Substitutions in a nanobody against a Listeria PRD domain

The target was a PRD domain-containing protein from Listeria, and the sequence used may represent a single domain of it. The site was a largely helical surface, with adjoining loops, that mixed hydrophobic and charged side chains. The binder was a 117-residue nanobody. All structures and binding effects were computed with a model rather than measured.

Target sequence: MSFETDWQMISERSGDAMFFEKVMKKAKTEAEHDGIFLEPAQELGLASHVAAMIRRGREGEMFTIEDKALFDEVSLDSLYLAARICGMVSGIHEDEKYLLSIHFETAKLN

Starting binder sequence: QVQLAESGGGLVQPGGSLRLSCSASGGIDRFFTMGWYRQAPGKQRELVASIFIYPPEVTNYADSVKGRFTISRDNVEKRVYLEMNNLKPEDTAVYYCNAKFLAREYWGQGTQVTVSS

Predicted structure:
């Protein structure tokens, strides 16, 4: 399937396509400001994660991380960026930033 | 140390199906991506399929297997699967499970898949 087709499906699955697009625009702009440029597959992965995060917030599903030490290797700038994006989404656990930060940290390896 | 374990390989006739399974010591939730690679005799190891552990909707496939193979994860069993349908002799190879987190990469020992009449 094409990038555009996958993107459309992800946007719809978020349950709020307009808000999803707003969050993704902000995430990409902030990442680029920090010198982080996602490849197309990485962008779809981030998008799918953001859509799921928005859905979790709407449905009241809370994820926590039992072993935060796994994330000690994530740079502070990737974690801070993730925290800003998570802050746009209501109803999610603060631990969401750790999961989201992996996308930004991994993209630095490009 | 992380250990990946594959299962489900074997001998099958052309047109047949197999399902490969991969598990990880300590669970799969500590990885960002997992996938399957294969290596046929005299050839280089190649990506077959990959999946993000978070979120699992994003998958990637080699062109040669699109429409025939499906990668998936099972959150209850903590496994990654490769469903292989309409198998062809050229799919004969050792199949390796792979897992990645940041700069870390892990490999299984491999499971043989042989497609022959």
């Amino acid at each position: 399937m094409s990038f555009e087709t996958d993107w459309q499906m992800i946007s719809e699955r978020s349950g709020d396509a307009m808000f999803f697009e707003k969050v993704m625009k902000k995430a990409k702009t902030e990442a680029e400001h920090d010198g982080i440029f996602l490849e197309p597959a990485q962008e779809l992965g981030l998008a799918s994660h953001v859509a799921a995060m928005i859905r979790r917030g709407r449905e009241g599903e809370m994820f926590t991380i039992e072993d935060k030490a796994l994330f000690d290797e994530v740079s502070l700038d990737s974690l801070y960026l993730a925290a800003r994006i998570c802050g746009m989404v209501s109803g999610i656990h603060e631990d969401e930033k750790y999961l989201l930060s992996i996308h930004f940290e991994t993209a630095k390896l490009n | 140390q992380v250990q990946l374990a594959e299962s489900g390989g074997g001998l099958v006739q052309p047109g047949g199906s197999l399902r490969l399974s991969c598990s990880a010591s300590g669970g799969i939730d500590r990885f960002f991506t997992m996938g399957w690679y294969r290596q046929a005799p005299g050839k280089q190891r190649e990506l077959v399929a990959s999946i993000f552990i978070y979120p699992p909707e994003v998958t990637n496939y080699a062109d040669s297997v699109k429409g025939r193979f499906t990668i998936s994860r099972d959150n209850v069993e903590k496994r990654v699967y490769l469903e292989m349908n309409n198998l062809k002799p050229e799919d004969t190879a050792v199949y390796y499970c792979n897992a990645k987190f940041l700069a870390r990469e892990y490999w299984g020992q491999g499971t043989q898949v042989t497609v022959s009449s």

Numbering runs sequentially along each chain and follows no antibody scheme. At the start, the binder's F32 in CDR1 lay against target I102 and H103. In CDR2, F52, P55 and V58 covered target G45, S48, H49 and H103. In CDR3, F101 and L102 met target I102, and R104 paired with target E73. Each design was compared with the parent sequence, meaning the best binder up to that point.

The first design carried F32→S and L102→D, which were predicted to make it bind the target worse. The model could not place it reliably. In the parent, F32 had rested on target I102 and H103, and L102 on target E73, I102 and E105. Serine offers little surface for packing, and aspartate would face acidic neighbours, so either change could have been responsible.

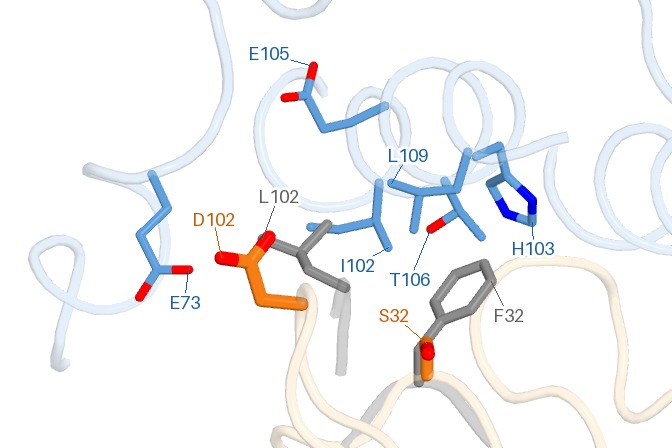
F32→S and L102→D laid onto the parent's pose near target E73, I102, H103 and E105, with old side chains gray, new ones orange and target residues blue. Only one of the repeated predictions is pictured each time, with dashes for its possible hydrogen bonds; the text counts only contacts that most of the models share.

F52→P with L102→W impaired predicted binding, again leaving no dependable pose. Proline removed the ring that had covered target G45 and H103, and it also restricts the backbone. Tryptophan may have been too bulky for the space leucine had filled beside target I102.

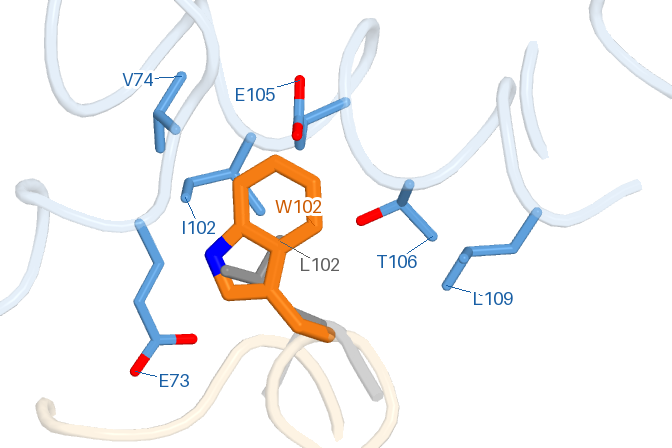
L102→W laid onto the parent's pose among target E73, I102, E105 and L109.

The CDR2 pair P55→D and V58→I greatly strengthened the modelled interaction. Proline had lain against target S48 and H49, whereas aspartate formed a salt bridge with target R56. Position 58 moved from target G45 to S48 and H49, and the binder's F101 gained target L70. The loop appeared to have added a charge pair while the larger isoleucine took over proline's packing. Both substitutions entered the parent sequence.

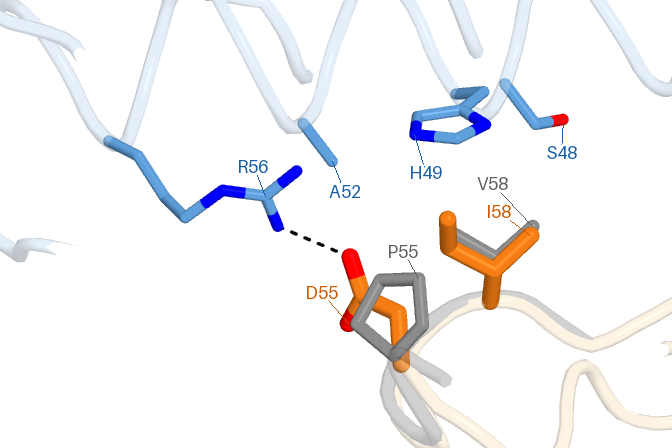
P55→D and V58→I beside target S48, H49, A52 and R56, with the old binder laid onto the new pose.

Once R30→L in CDR1 and I58→S were introduced, the predicted interaction weakened sharply, and the binder's position became uncertain. R30 had only grazed target L70, while I58 had been seated on target S48 and H49. Shrinking I58 to a small polar residue was the likelier cause, although this design did not isolate it.

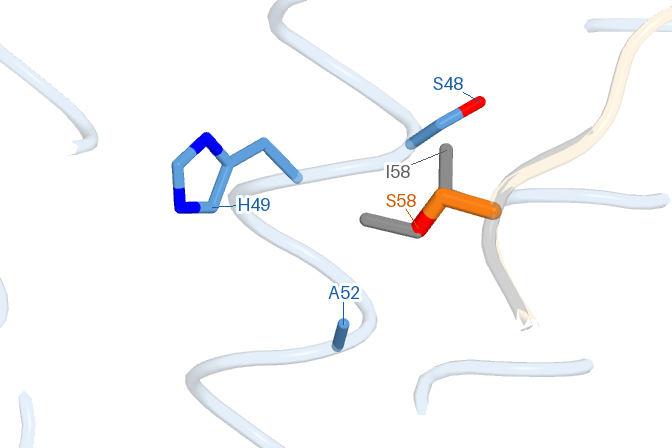
I58→S laid onto the parent's pose near target S48, H49 and A52.

F101→R yielded a binder expected to grip the target less firmly than the parent. Arginine kept contact with target L70, hydrogen-bonded to its backbone and formed a salt bridge with target E73, but it lost phenylalanine's contact with target I102. The binder's F32 and F52 also shifted off target H103. The new polar bonds apparently did not repay the disturbed packing.

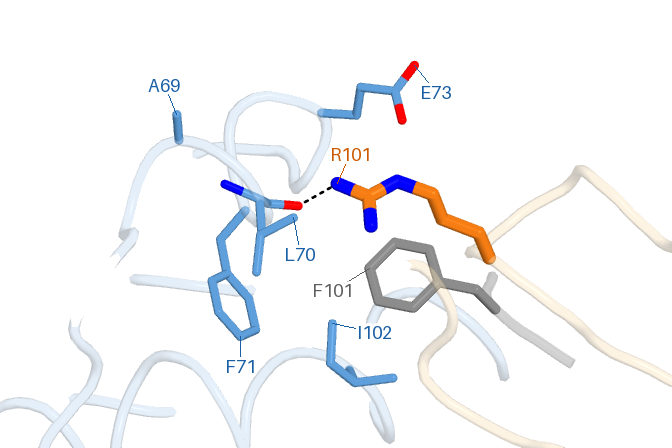
F101→R beside target L70, F71, E73 and I102.

F32→W with R104→P was predicted to make the nanobody bind much worse, and no credible pose emerged. F32 had fitted against target L99, I102 and H103, where a larger ring may not have had room. Proline both removed the salt bridge to target E73 and constrained the CDR3 backbone.

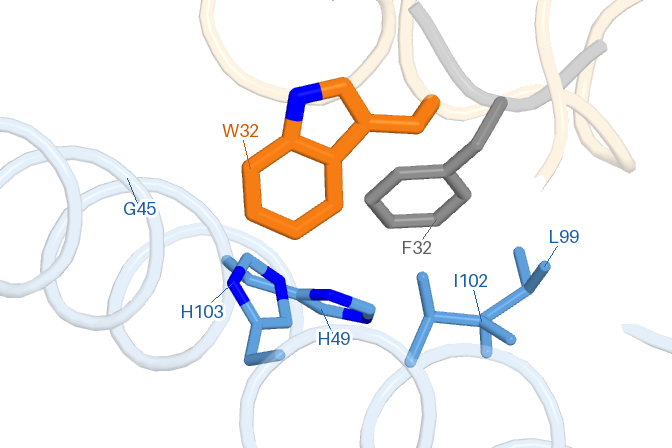
F32→W among target H49, L99, I102 and H103.

The next design combined F32→K and L102→D, which severely impaired modelled binding. Its placement was also unresolved. Both substitutions put a charge where a hydrophobic side chain had touched target I102. Burying a charge is costly without a partner, and the nearby target E73 and E105 would tend to repel aspartate.

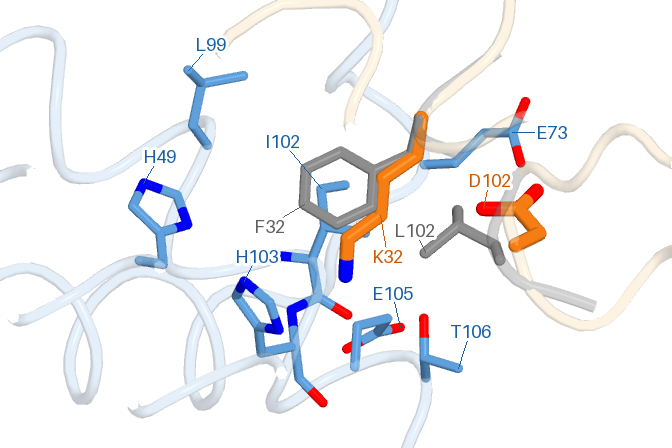
F32→K and L102→D laid onto the parent's pose near target E73, L99, I102, H103 and E105.

Y54→K in CDR2, together with R104→N, left the predicted interaction essentially unchanged. Lysine lay against target L99 as tyrosine had, presumably through its hydrocarbon stem. Asparagine found no lasting partner in place of the salt bridge to target E73. The binder's F101 also lost target L70, and its E57 approached the like-charged target E61. Unless the effects cancelled, neither the tyrosine ring nor that salt bridge was essential. The parent sequence was kept.

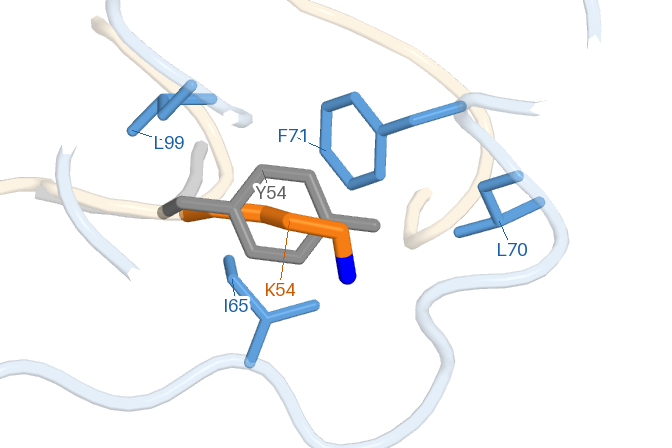
Y54→K near target I65, L70, F71 and L99.

Once D29→N in CDR1 and L102→I were introduced, the computed interaction strengthened. Position 29 only brushed target L70 before and after. Isoleucine retained leucine's contacts with target E73, I102 and E105, and the neighbouring F101 gained target E73. Isoleucine's branch near the backbone may have seated CDR3 better, or losing a negative charge may have helped; the contacts did not settle this. Both substitutions were carried forward.

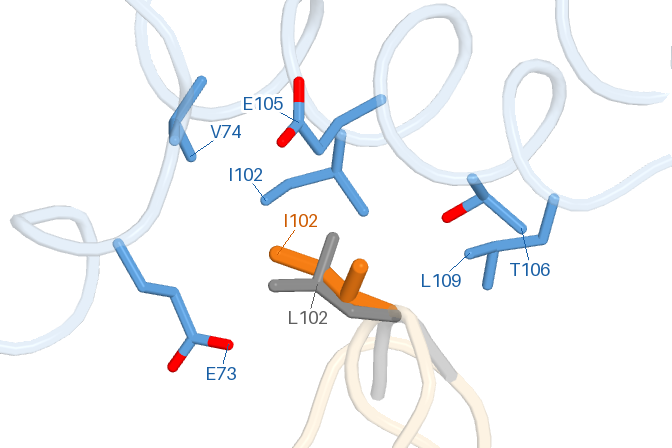
L102→I among target E73, V74, I102 and E105.

F101→R with I102→L yielded a binder predicted to hold the target far less firmly. Arginine again bonded to target E73 and the backbone of L70, but it gave up phenylalanine's packing against target L70, F71 and I102. Leucine kept target E73 and E105, yet it too lost target I102. The binder's F32 and F52 left target H103, suggesting that the disturbance spread beyond CDR3.

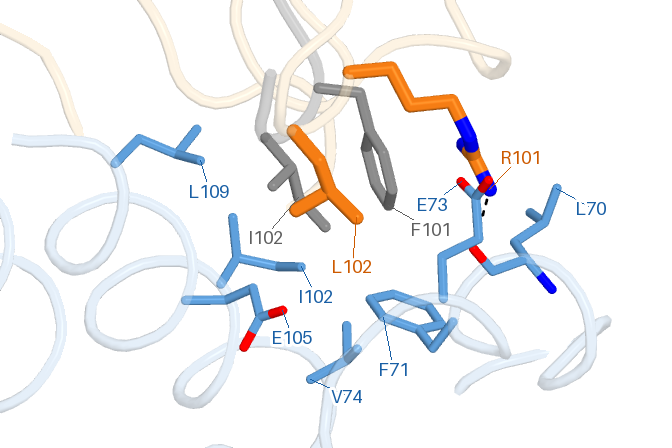
F101→R and I102→L near target L70, F71, E73, I102 and E105.

Y54→L alone was predicted to make the nanobody bind better. Tyrosine had touched target F63 and L99, and leucine touched target F71 and L99. Nearby, the binder's D55 gained target F63, its E57 formed a salt bridge with target R56, and its F52 moved from target G45 to H49, while CDR3 lost contacts with target F71 and L109. A compact side chain with neither tyrosine's hydroxyl nor lysine's charge probably suited this hydrophobic patch and let CDR2 settle. This design became the parent sequence.

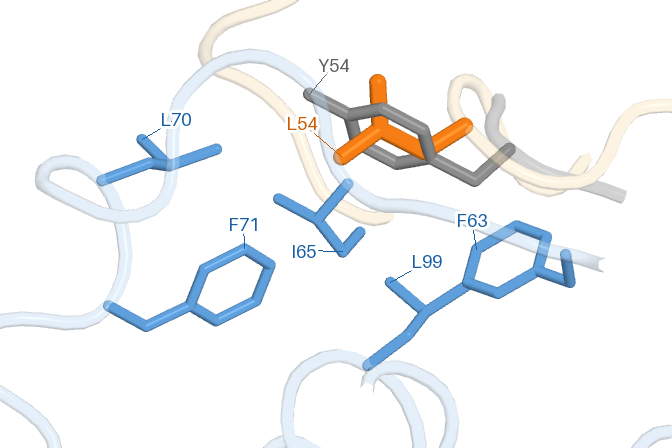
Y54→L among target F63, I65, F71 and L99.

D55→H strongly impaired predicted binding. Histidine still touched target F63 and added target L99, but the salt bridge with target R56 became a hydrogen bond, and the binder's F101 lost target L70. Because this was a single substitution, it was good evidence that a small, negatively charged residue suited the position facing R56.

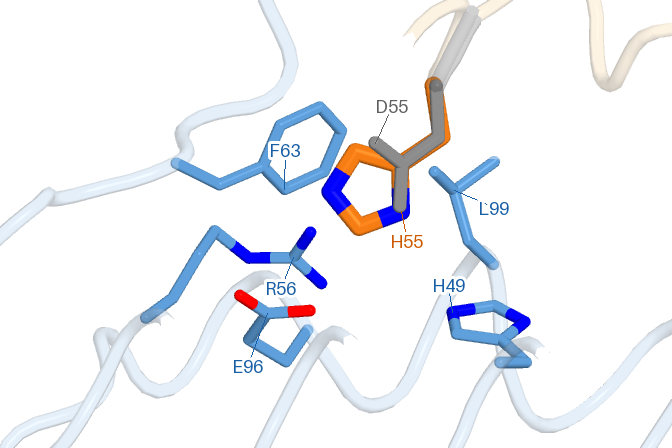
D55→H near target H49, R56, F63 and L99.

F101→R and I102→L, applied this time to the parent containing L54, greatly weakened the modelled interaction. Arginine made only its salt bridge with target E73, both positions lost target I102, and the binder's F32 slipped from target L99 and H103 toward F71. The altered CDR2 evidently could not make up for the lost packing.

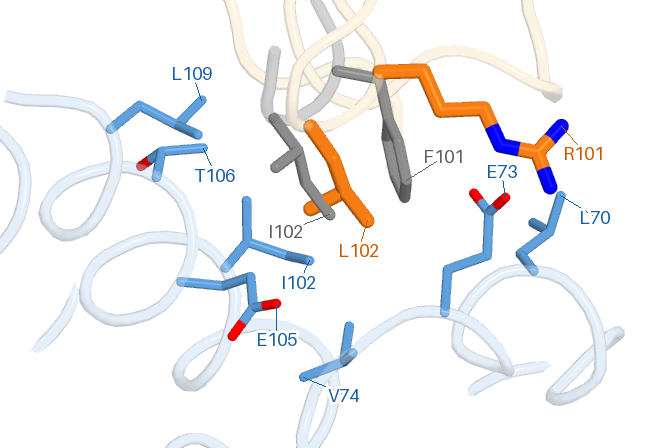
F101→R and I102→L beside target L70, E73, I102 and E105.

Once F32→L and F52→I were introduced, the predicted interaction became much weaker, and the model could not settle on a pose. F32 had covered target L99, I102 and H103, and F52 had covered target H49 and H103. Both replacements were hydrophobic, so the loss suggested that size or shape also mattered at one or both positions.

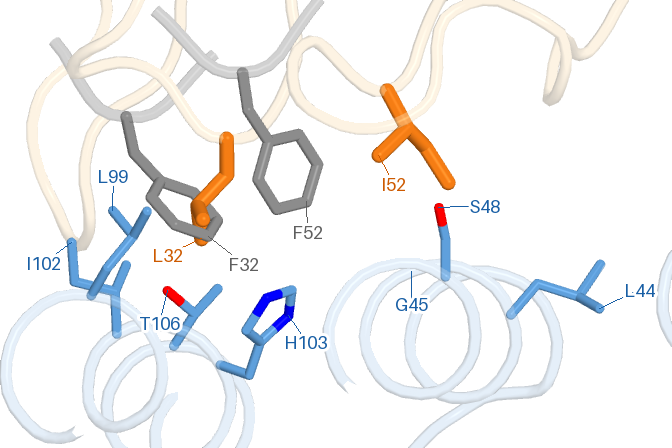
F32→L and F52→I near target G45, L99, I102 and H103.

F101→H with I102→L yielded a binder expected to grip far less firmly. Histidine made only glancing contact with target L70 and E73, and neither new residue reached target I102. The binder's F32 again left target L99 and H103. A smaller, more polar ring seemed a poor stand-in for phenylalanine, though the accompanying leucine may have shared the blame.

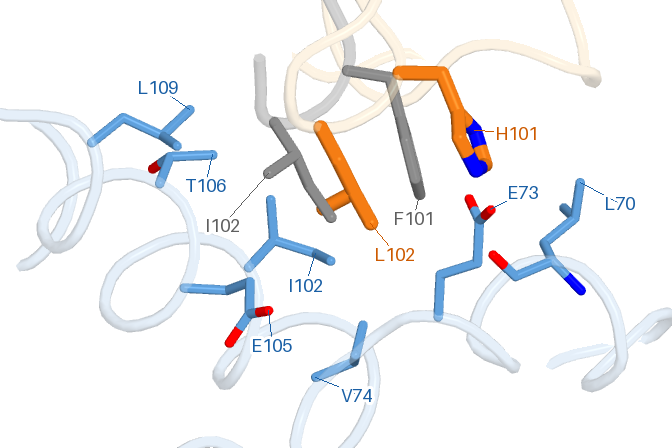
F101→H and I102→L near target L70, E73, I102 and E105.

I58→T with I102→P was predicted to make binding much worse and gave no trustworthy pose. Threonine put a smaller, polar group where isoleucine had met target S48, H49 and A52. Proline may have distorted CDR3 where it met target E73, I102 and E105.

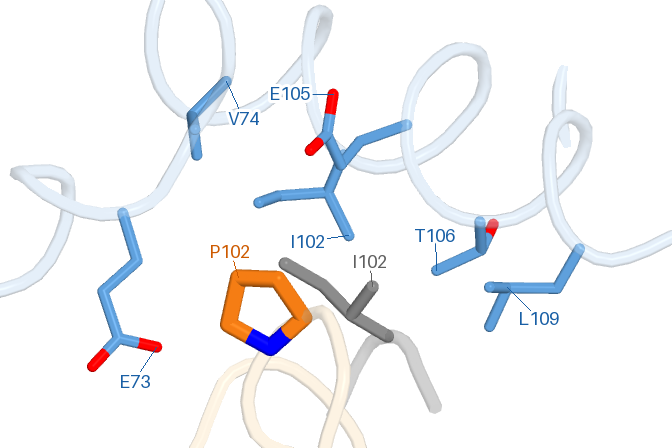
I102→P among target E73, V74, I102 and E105.

F32→L with D55→Y heavily impaired modelled binding, leaving the binder's orientation undetermined. The pair removed the ring that lay on target L99, I102 and H103, along with the charge that faced target R56. The earlier histidine result suggested that losing the aspartate could account for much of this.

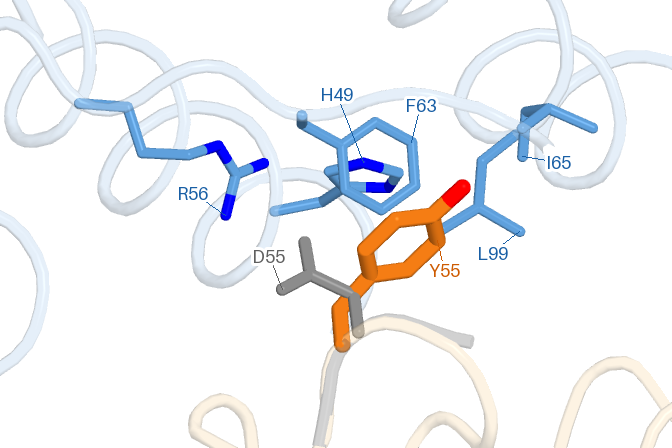
D55→Y laid onto the parent's pose near target H49, R56, F63 and L99.

F52→M with R104→E left the predicted interaction about where it was. Methionine kept target H49 and exchanged target H103 for L99, perhaps because its flexible chain could fill space much as the ring had. Glutamate made no consistent contact, so even reversing the charge that had paired with target E73 appeared tolerable. The parent sequence was retained.

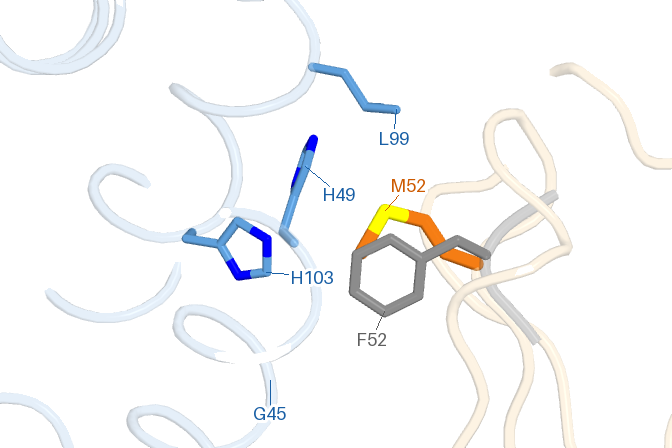
F52→M near target G45, H49, L99 and H103.

The best design overall carried D29→N, Y54→L, P55→D, V58→I and L102→I. It was predicted to bind far better than the starting nanobody, with a confidently modelled interface.

Final binder sequence: QVQLAESGGGLVQPGGSLRLSCSASGGINRFFTMGWYRQAPGKQRELVASIFILDPEITNYADSVKGRFTISRDNVEKRVYLEMNNLKPEDTAVYYCNAKFIAREYWGQGTQVTVSS

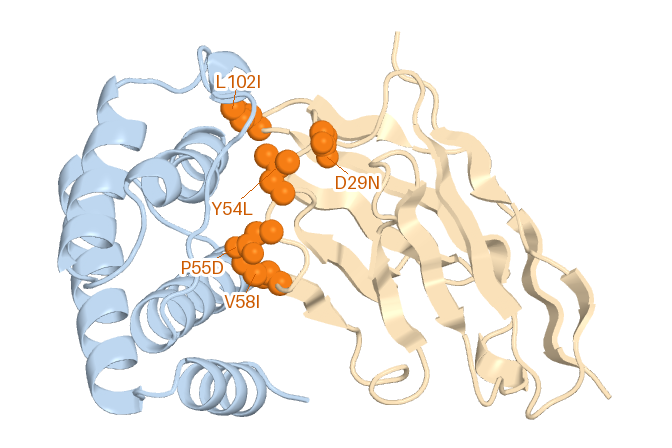
The whole final complex, with the target pale blue, the binder pale orange and side chains that differ from the start as orange spheres.

The predictions favored a binder that covered the target's L70, F71, L99, I102 and H103 with well-fitted hydrophobic side chains. That meant phenylalanine at binder positions 32 and 101, leucine at 54 and isoleucine at 102, with phenylalanine or possibly methionine at 52. They also favored isoleucine at 58 against target S48, H49 and A52, and aspartate at 55 facing target R56, supported by the binder's E57 near target R55 and R56. The evidence was most direct for positions 54, 55 and 101, since the others changed only in pairs.

The predictions disfavored trading hydrophobic packing for polar bonds at binder position 101, or giving up the charge at 55. Designs that replaced F32, put a small polar residue at 58, placed aspartate or tryptophan at 102, or introduced proline into CDR2 or CDR3 all fared worse. Salt bridges were not equally valuable in the model: the one to target R56 appeared important, whereas the one from binder R104 to target E73 appeared dispensable.